The target is single-stranded DNA-binding protein from Microbacterium.

Target sequence: MTGETVITVVGNLTADPELRYTQNGLPVANFTIASTPRTFDRQANEWKDGEPLFLRASVWRDFAEHVTGSLSKGARVVATGRLKQRSYQDREGNNRTSIELEIDEIGPSLRYAKAQVTRAAAAGGTRQAQQPAAEQWATPSSNEQAWTAGGSYGDDTPF

Starting binder: SSENERMYYAAFERHVSWYGKRKNKDGLYEVFSIFFDGFKDPEEYLRFKRHAKRFAKKNGLLDYFMEYLREN

Predicted starting complex, target first:
């Protein structure tokens, strides 16, 4: 349905995601993204830093657990989601509002870093991981394979 | 990870610099608050605090930084 304000934000986590569960056991993770936008200054013909943006974010359900297990304080992320305004009453009884981002997708930014992806475990698990001989030579990182002279060159896997 | 720490420090510096150039005390305090709230480990906190102090001093913001610490 239209009418929602969808945005994309790039920035850094200011703290590790906080994973919580509602009364009904529904997972939610909360964190803040700190973004420094770059804007083009036509007068100076150059890119300049814009005003910092701090955006509180939430992610729900199994995705919350994946995010909490994958991202930590300082990680640079690319996120897209829907902006929501929340109304609440502060400790003094004053009505307040905040703008928050409900995450639809988020991942590590690869602009300055590499990432490795691991399949999320499912309840009842795949028994496959216990048996396949092919996993004995599946793509190792150099840090995981002390035996390899020449190291990470053995990342090629015969799939 | 050390890469996450480097990015965290760099993000802090960028946000402090933006408000610092404009002498915006409220903005500086918001940045300080947000970034100092991100620590659970005392050693990481102290390492960051030392870095933040050096950065604030280098950029003429030491008085703002020290006042923030006294009040928080």
């Amino acid at each position: 349905m239209t009418g929602e304000t969808v945005i994309t934000v790039v920035g850094n986590l200011t703290a590790d995601p906080e994973l919580r569960y509602t009364q009904n056991g529904l997972p939610v993770a909360n964190f803040t993204i700190a973004s420094t936008p770059r804007t083009f200054d036509r007068q100076a013909n150059e890119w300049k830093d814009g005003e910092p943006l701090f955006l509180r974010a939430s992610v729900w359900r199994d995705f919350a657990e994946h995010v909490t297990g994958s991202l930590s304080k300082g990680a640079r992320v690319v996120a897209t989601g829907r902006l929501k305004q929340r109304s609440y009453q502060d400790r003094e009884g004053n009505n307040r509002t905040s703008i928050e981002l409900e995450i639809d997708e988020i991942g590590p930014s690869l602009r300055y870093a590499k990432a490795q992806v691991t399949r999320a475990a499912a309840a009842g698990g795949t028994r496959q991981a216990q048996q396949p001989a092919a996993e004995q030579w599946a793509t190792p990182s150099s840090n995981e394979q002390a035996w390899t002279a020449g190291g990470s060159y053995g990342d090629d896997t015969p799939f | 990870s050390s890469e996450n720490e480097r990015m965290y420090y760099a993000a802090f510096e960028r946000h402090v610099s933006w408000y610092g150039k404009r002498k915006n005390k409220d903005g500086l305090y918001e940045v300080f608050s947000i970034f100092f709230d991100g620590f659970k480990d005392p050693e990481e906190y102290l390492r960051f605090k030392r870095h933040a102090k050096r950065f604030a001093k280098k950029n003429g913001l030491l008085d703002y930084f020290m006042e923030y610490l006294r009040e928080n």

All structures and binding changes here are computed, not measured, and reflect how a prediction model rates each variant's interface.

## Candidate 1

Q: What happens when the binder has glutamate in place of Ala11 and phenylalanine in place of Tyr19?

A: Predicted affinity decreases sharply. Position 11 leaves target Asn12 to touch Ala34 and Ser35 and hydrogen-bond to Thr36. Position 19 keeps target Pro52 but loses its hydrogen bond to Glu51. Either burying a charge or removing the hydroxyl could be costly.

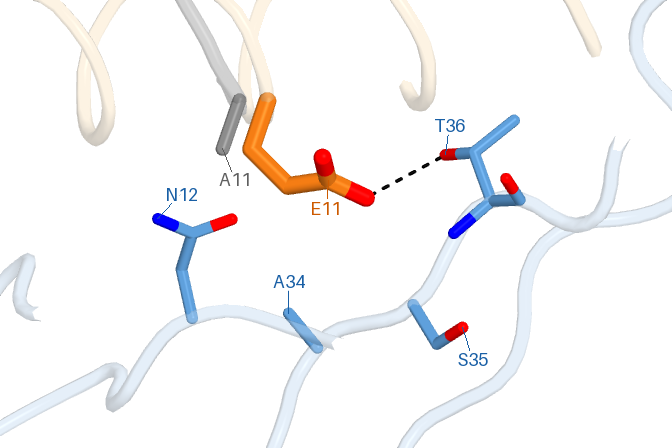
Glutamate (orange) in place of Ala11 (gray), with target Asn12, Ala34, Ser35 and Thr36 (blue). Throughout, dashed lines are the polar contacts of just the one model drawn; the text follows the consensus of the predictions, so the two can differ.

## Candidate 2

Q: How does leucine in place of binder Phe35 fare?

A: It is predicted to weaken binding greatly. The ring rests against target Ala34 and Phe54, whereas leucine meets Thr14 and the binder shifts. The larger, aromatic side chain probably helps seat the second helix.

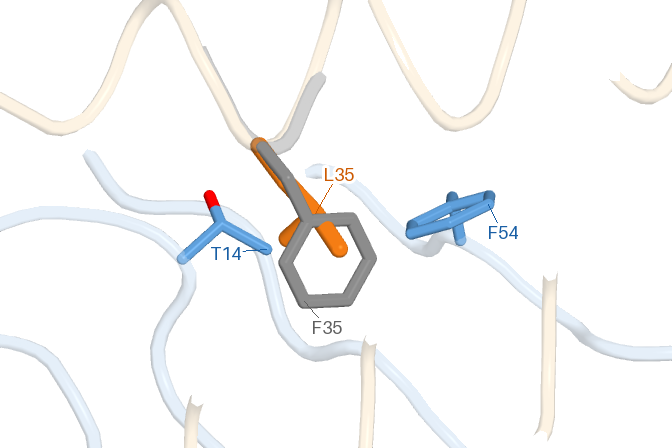
Leucine in place of Phe35 near target Thr14 and Phe54, with the old binder overlaid on the new pose.

## Candidate 3

Q: What about phenylalanine in place of binder Asn4?

A: This is expected to hurt badly. Asparagine hydrogen-bonds to target Ser72 and lies against Gly74 and Ala75. A bulky ring cannot supply that bond, a plausible but uncertain cause, since the variant cannot be placed reliably.

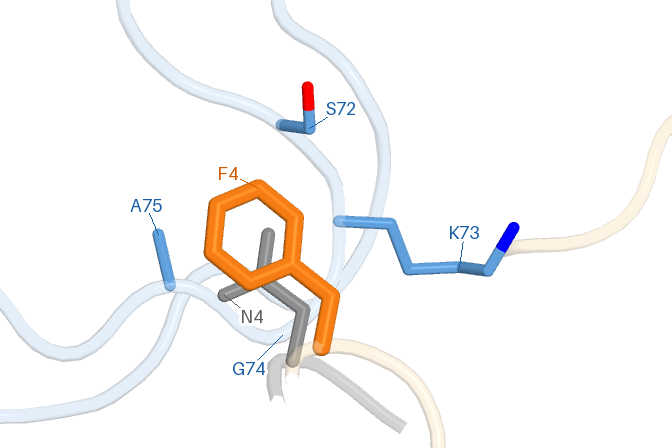
Phenylalanine in place of Asn4, beside target Ser72 through Ala75.

## Candidate 4

Q: How does the binder respond to leucine in place of Tyr19 and arginine in place of Glu30?

A: The pair is computed to be highly unfavorable. Leucine cannot keep the hydrogen bond to target Glu51, arginine only grazes the target's Phe54 where glutamate rested against it, and the binder moves. Either change may be responsible.

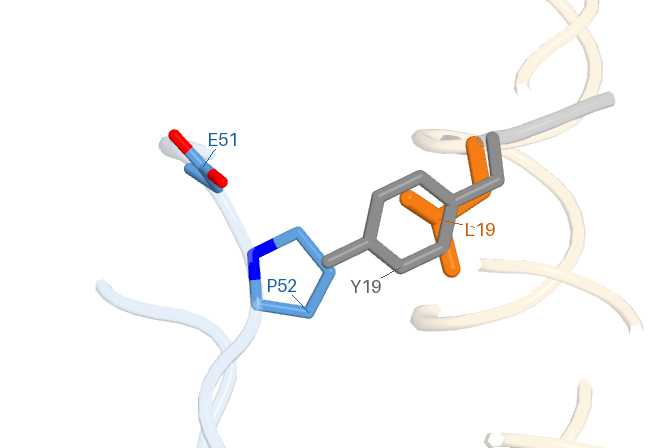
Leucine in place of Tyr19, with target Glu51 and Pro52.

## Candidate 5

Q: What does glutamine in place of binder Met7 do?

A: It is predicted to strengthen binding and enters the parent sequence. Methionine lies against target Gly74 and Ala75, while glutamine hydrogen-bonds to Asn12 and the backbone of Arg76. An amide of similar length seems to suit these polar groups.

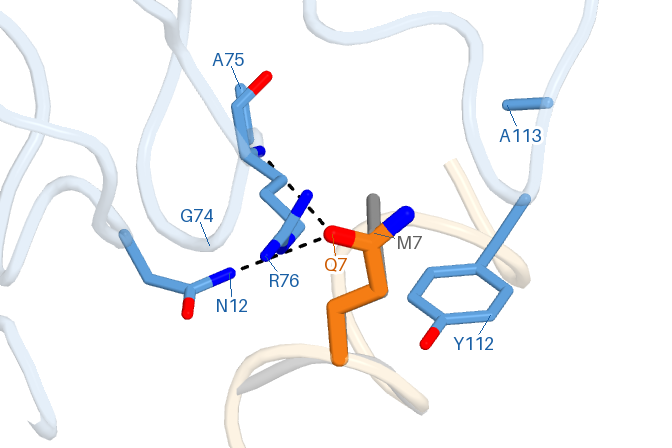
Glutamine in place of Met7 near target Asn12 and Arg76, with the old binder overlaid on the new pose.

## Candidate 6

Q: What if the binder takes proline in place of Gly38 and aspartate in place of Glu44?

A: It ranks worse than the parent sequence. The loop proline touches target Ala15 and Lys73, but the shorter aspartate loses the salt bridge to that lysine, and binder Phe39 also parts from it. These losses may outweigh the new packing.

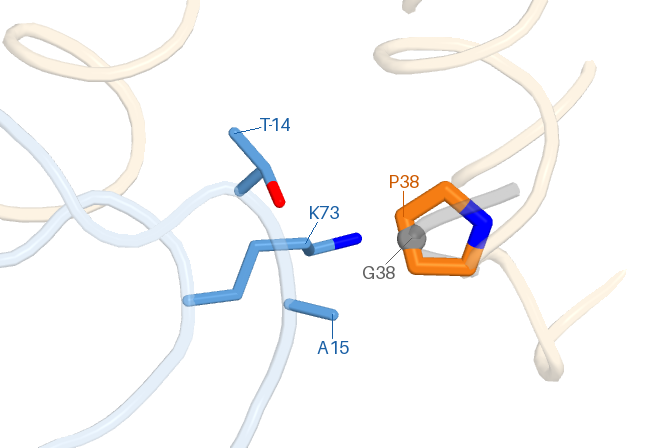
Proline in place of Gly38, with target Thr14, Ala15 and Lys73.

## Candidate 7

Q: What comes of tyrosine in place of Glu3 and phenylalanine in place of Tyr8, both in the binder's first helix?

A: Predicted affinity increases, and both are carried forward. Tyr3 keeps target Ala113 and adds Tyr112. Phe8 gives up a hydrogen bond to the backbone of target Thr14 but still covers Thr14, Lys73 and Gly74. Added aromatic packing may explain the gain, though neither change is tested alone.

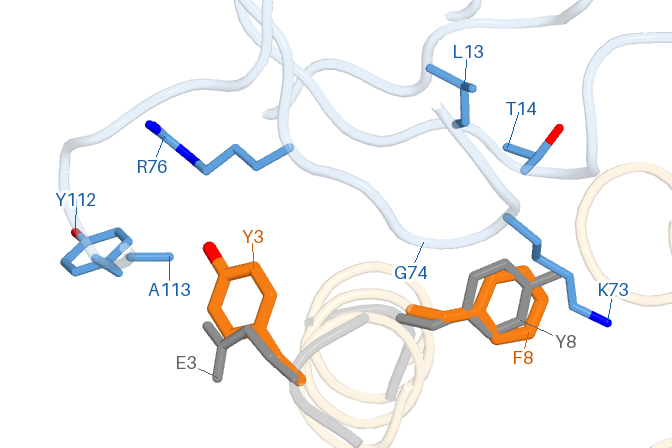
Tyrosine in place of Glu3 and phenylalanine in place of Tyr8, with target Thr14, Lys73, Tyr112 and Ala113.

## Candidate 8

Q: How does the binder do with valine in place of Phe8, tyrosine in place of Glu30 and methionine in place of Ile34?

A: It ranks far worse. Val8 and Met34 both lose target Thr14, with methionine meeting Thr32 instead, while position 30 stays on target Phe54. Uncovering the threonine is a possible cause.

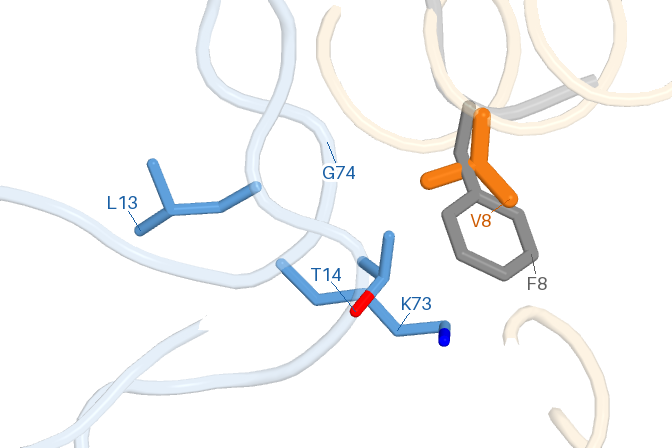
Valine in place of Phe8, with target Thr14, Lys73 and Gly74.

## Candidate 9

Q: What about a binder with tyrosine in place of Gln7, serine in place of Glu30 and aspartate in place of Gly38?

A: Binding is predicted to weaken greatly. Tyr7 loses the hydrogen bond to target Asn12, and Ser30 lets go of target Phe54. Asp38 gains hydrogen bonds to target Lys73 and the Asp16 backbone, but the two nearby aspartates may repel each other.

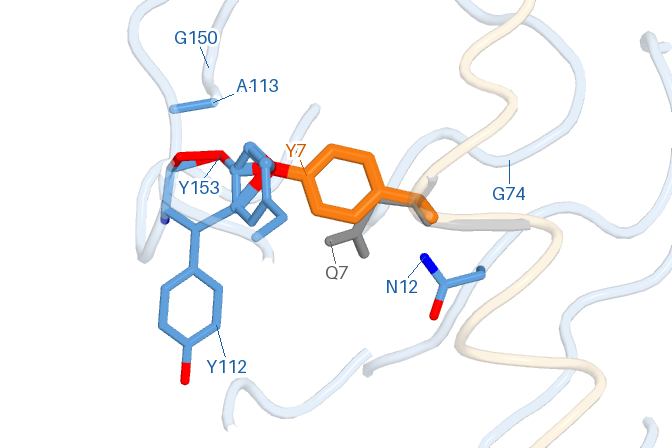
Tyrosine in place of Gln7 near target Asn12, Gly74 and Tyr112, with the old binder overlaid on the new pose.

## Candidate 10

Q: What is the effect of leucine in place of Lys49, in the binder's third helix?

A: Predicted affinity is about the same, and the parent sequence stays. Lysine has no consistent partner, while leucine meets the target's terminal Phe159. That hydrophobic contact may add little, or be offset as binder Gln7 leaves target Arg76.

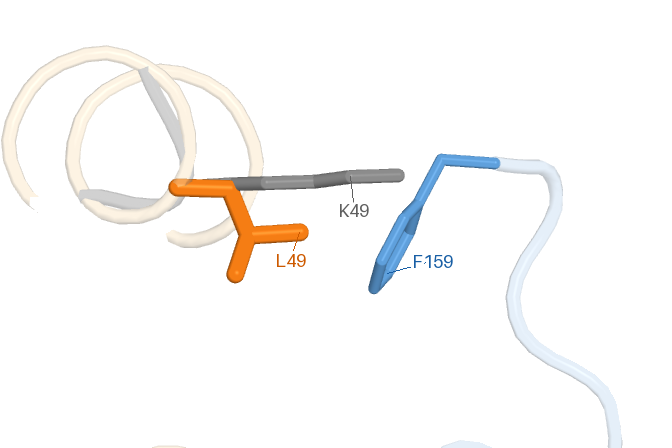
Leucine in place of Lys49 near target Phe159, with the old binder overlaid on the new pose.

## Candidate 11

Q: What if the binder carries aspartate in place of Val31 and arginine in place of Phe39?

A: These changes are expected to hurt severely. Valine contacts target Phe54, and phenylalanine lies against target Lys73. Charges probably suit these packing roles poorly, but the variant's placement is too uncertain to tell.

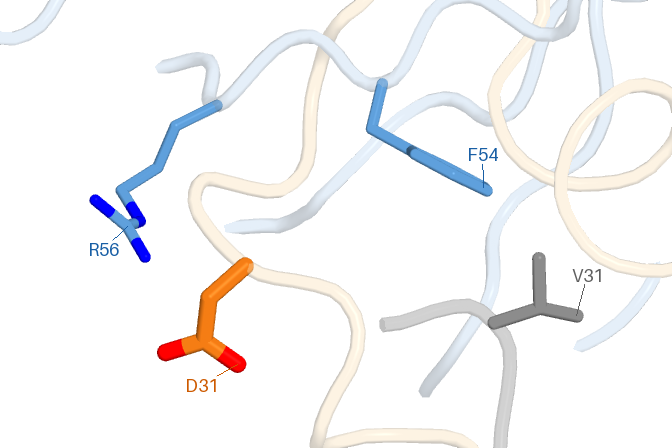
Aspartate in place of Val31 near target Phe54 and Arg56, with the variant overlaid on the earlier pose.

## Candidate 12

Q: How does the binder fare with phenylalanine in place of His15, aspartate in place of Asn24 and alanine in place of Val31?

A: The set is computed to be favorable, and all three join the parent sequence. Phe15 loses histidine's hydrogen bond to target Thr36 but keeps Ala34, Pro52 and Phe54 and adds Ser35 and Leu53. Ala31 hardly reaches target Phe54, and position 24 has no regular partner before or after. A nonpolar ring on this largely hydrophobic patch is a likely explanation, though its effect is not isolated.

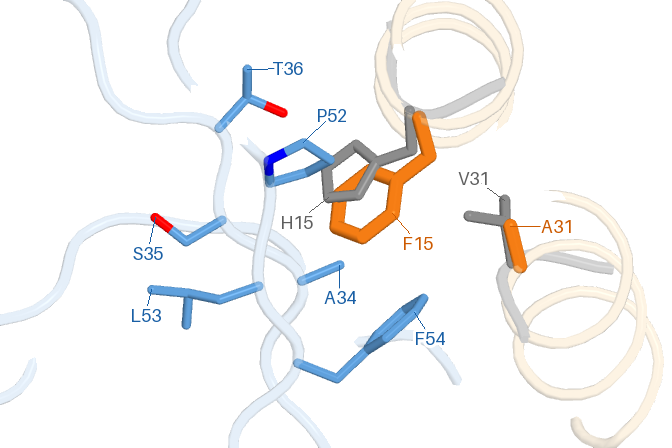
Phenylalanine in place of His15 and alanine in place of Val31, with target Ala34 through Thr36 and Pro52 through Phe54.

## Candidate 13

Q: What follows from methionine in place of Gln7, tyrosine in place of Phe8 and histidine in place of Phe15 in the binder?

A: Predicted affinity decreases. These starting residues restore hydrogen bonds to target Thr14 and Thr36 but sacrifice the bond to Asn12 and the packing against Ser35 and Leu53, apparently a poor trade.

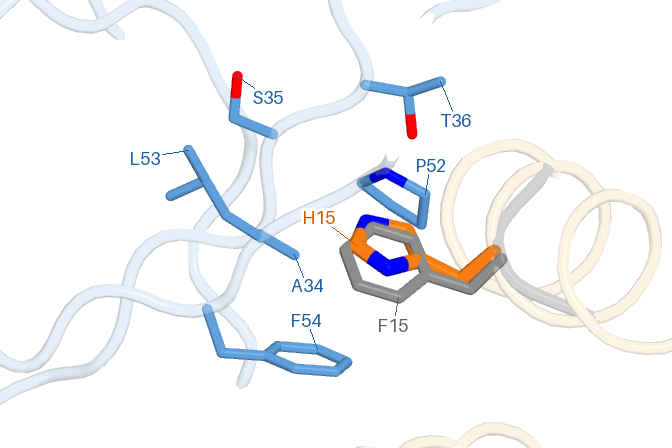
Histidine in place of Phe15, with target Ala34 through Thr36 and Pro52 through Phe54.

## Candidate 14

Q: What happens to the binder with valine in place of Asn4, phenylalanine in place of Ile34 and valine in place of Gly38?

A: It ranks far worse. No dependable arrangement emerges, so contacts cannot settle why. Val4 cannot keep the side-chain hydrogen bond to target Ser72, and the other changes might crowd the surface around target Thr14.

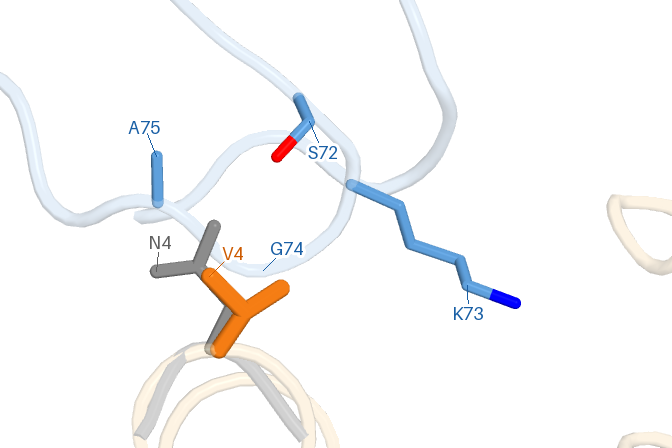
Valine in place of Asn4, beside target Ser72 through Ala75.

## Candidate 15

Q: How does arginine in place of binder Gln7 compare?

A: It is predicted to weaken binding. Arginine only brushes target Asn12, Gly74 and Tyr112. Glutamine's hydrogen bond to target Asn12 disappears, as does the one from binder Arg14. Polarity alone seems insufficient, with length or charge also mattering.

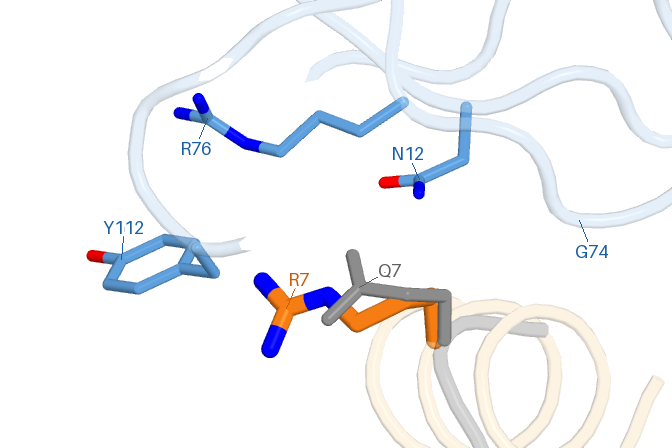
Arginine in place of Gln7, with target Asn12, Gly74, Arg76 and Tyr112.

## Candidate 16

Q: What do histidine in place of Phe15 and tyrosine in place of Trp18 do for the binder?

A: Together they are computed to be unfavorable. Histidine regains the hydrogen bond to target Thr36 but loses Leu53. Tyrosine touches target Gly50, Glu51 and Pro52, just as tryptophan does. Less nonpolar surface at either position may be the cost.

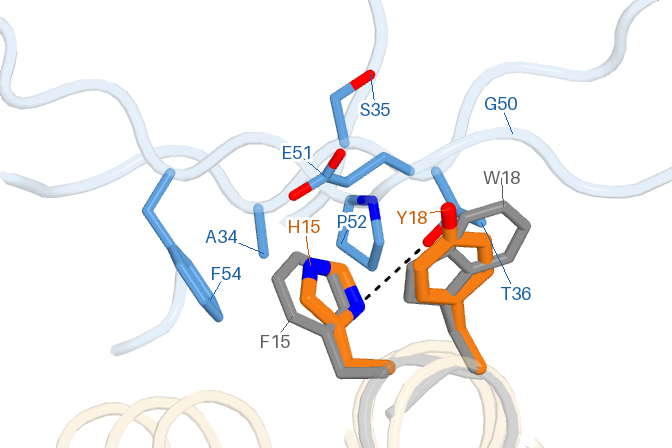
Histidine in place of Phe15 and tyrosine in place of Trp18, with target Thr36, Gly50, Glu51, Pro52 and Phe54.

## Candidate 17

Q: What about phenylalanine in place of Gln7 and isoleucine in place of Ala11 in the binder?

A: Predicted affinity decreases steeply. Phe7 turns to target Tyr112 and Tyr153, and Ile11 adds target Thr36 and Phe159. However, binder positions 7 and 14 stop hydrogen-bonding to target Asn12, and the extra packing apparently does not compensate.

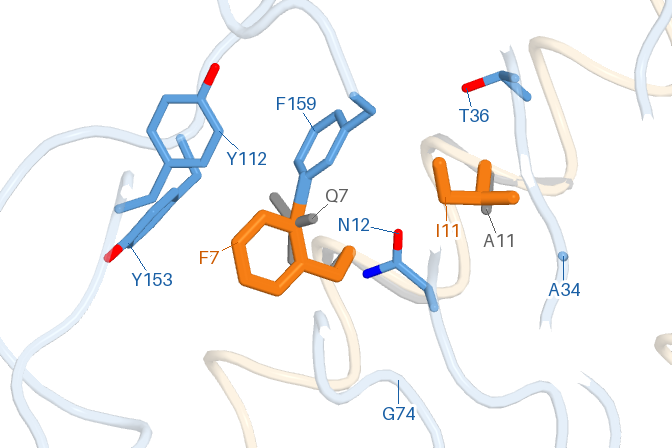
Phenylalanine in place of Gln7 and isoleucine in place of Ala11 near target Asn12, Thr36 and Tyr112, with the old binder overlaid on the new pose.

## Candidate 18

Q: How does the binder respond to tryptophan in place of Phe8 and asparagine in place of Trp18?

A: The pair is expected to hurt greatly. Tryptophan may be too large beside target Thr14 and Lys73, and asparagine removes the broad ring covering target Gly50 through Pro52. Both ideas are tentative, because the modelled complex is unreliable.

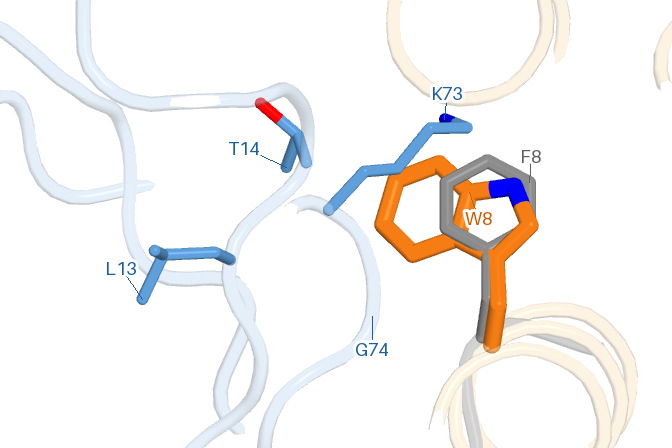
Tryptophan in place of Phe8, with target Thr14, Lys73 and Gly74.

## The resulting design

Candidate 12 is the best overall, ranking far better than the starting binder, with a confidently predicted interface.

Final sequence: SSYNERQFYAAFERFVSWYGKRKDKDGLYEAFSIFFDGFKDPEEYLRFKRHAKRFAKKNGLLDYFMEYLREN

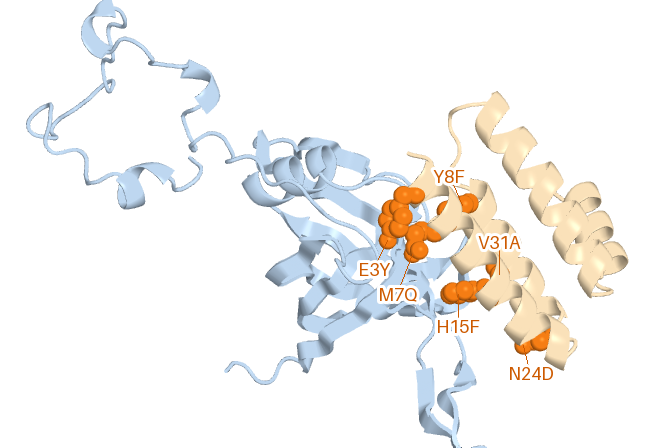
The final complex, with the target pale blue, the binder pale orange and side chains that differ from the start as orange spheres.

In the binder's first helix, the predictions favor amides at positions 4 and 7, hydrogen-bonding to target Ser72 and Asn12, with Arg14 also bonding to that asparagine and a small alanine at position 11. They also favor aromatic packing: Tyr3 on target Tyr112, Phe8 on target Thr14 and Lys73, Phe15 across target Ala34, Pro52 and Phe54, and Trp18 and Tyr19 on target Pro52. Beyond that helix, hydrophobic Ile34 and Phe35 cover target Thr14 and Phe54, while binder Phe39 and the acidic Glu44 hold target Lys73.

Single changes give the clearest support to binder Asn4, Gln7 and Phe35; the other preferences rest on combined changes or modelled contacts. The predictions disfavor rings or arginine at position 7, nonpolar residues at 4 and leucine at 35. More tentatively, they argue against charges at 11, 31 and 39, and against smaller side chains at 8, 18 and 44.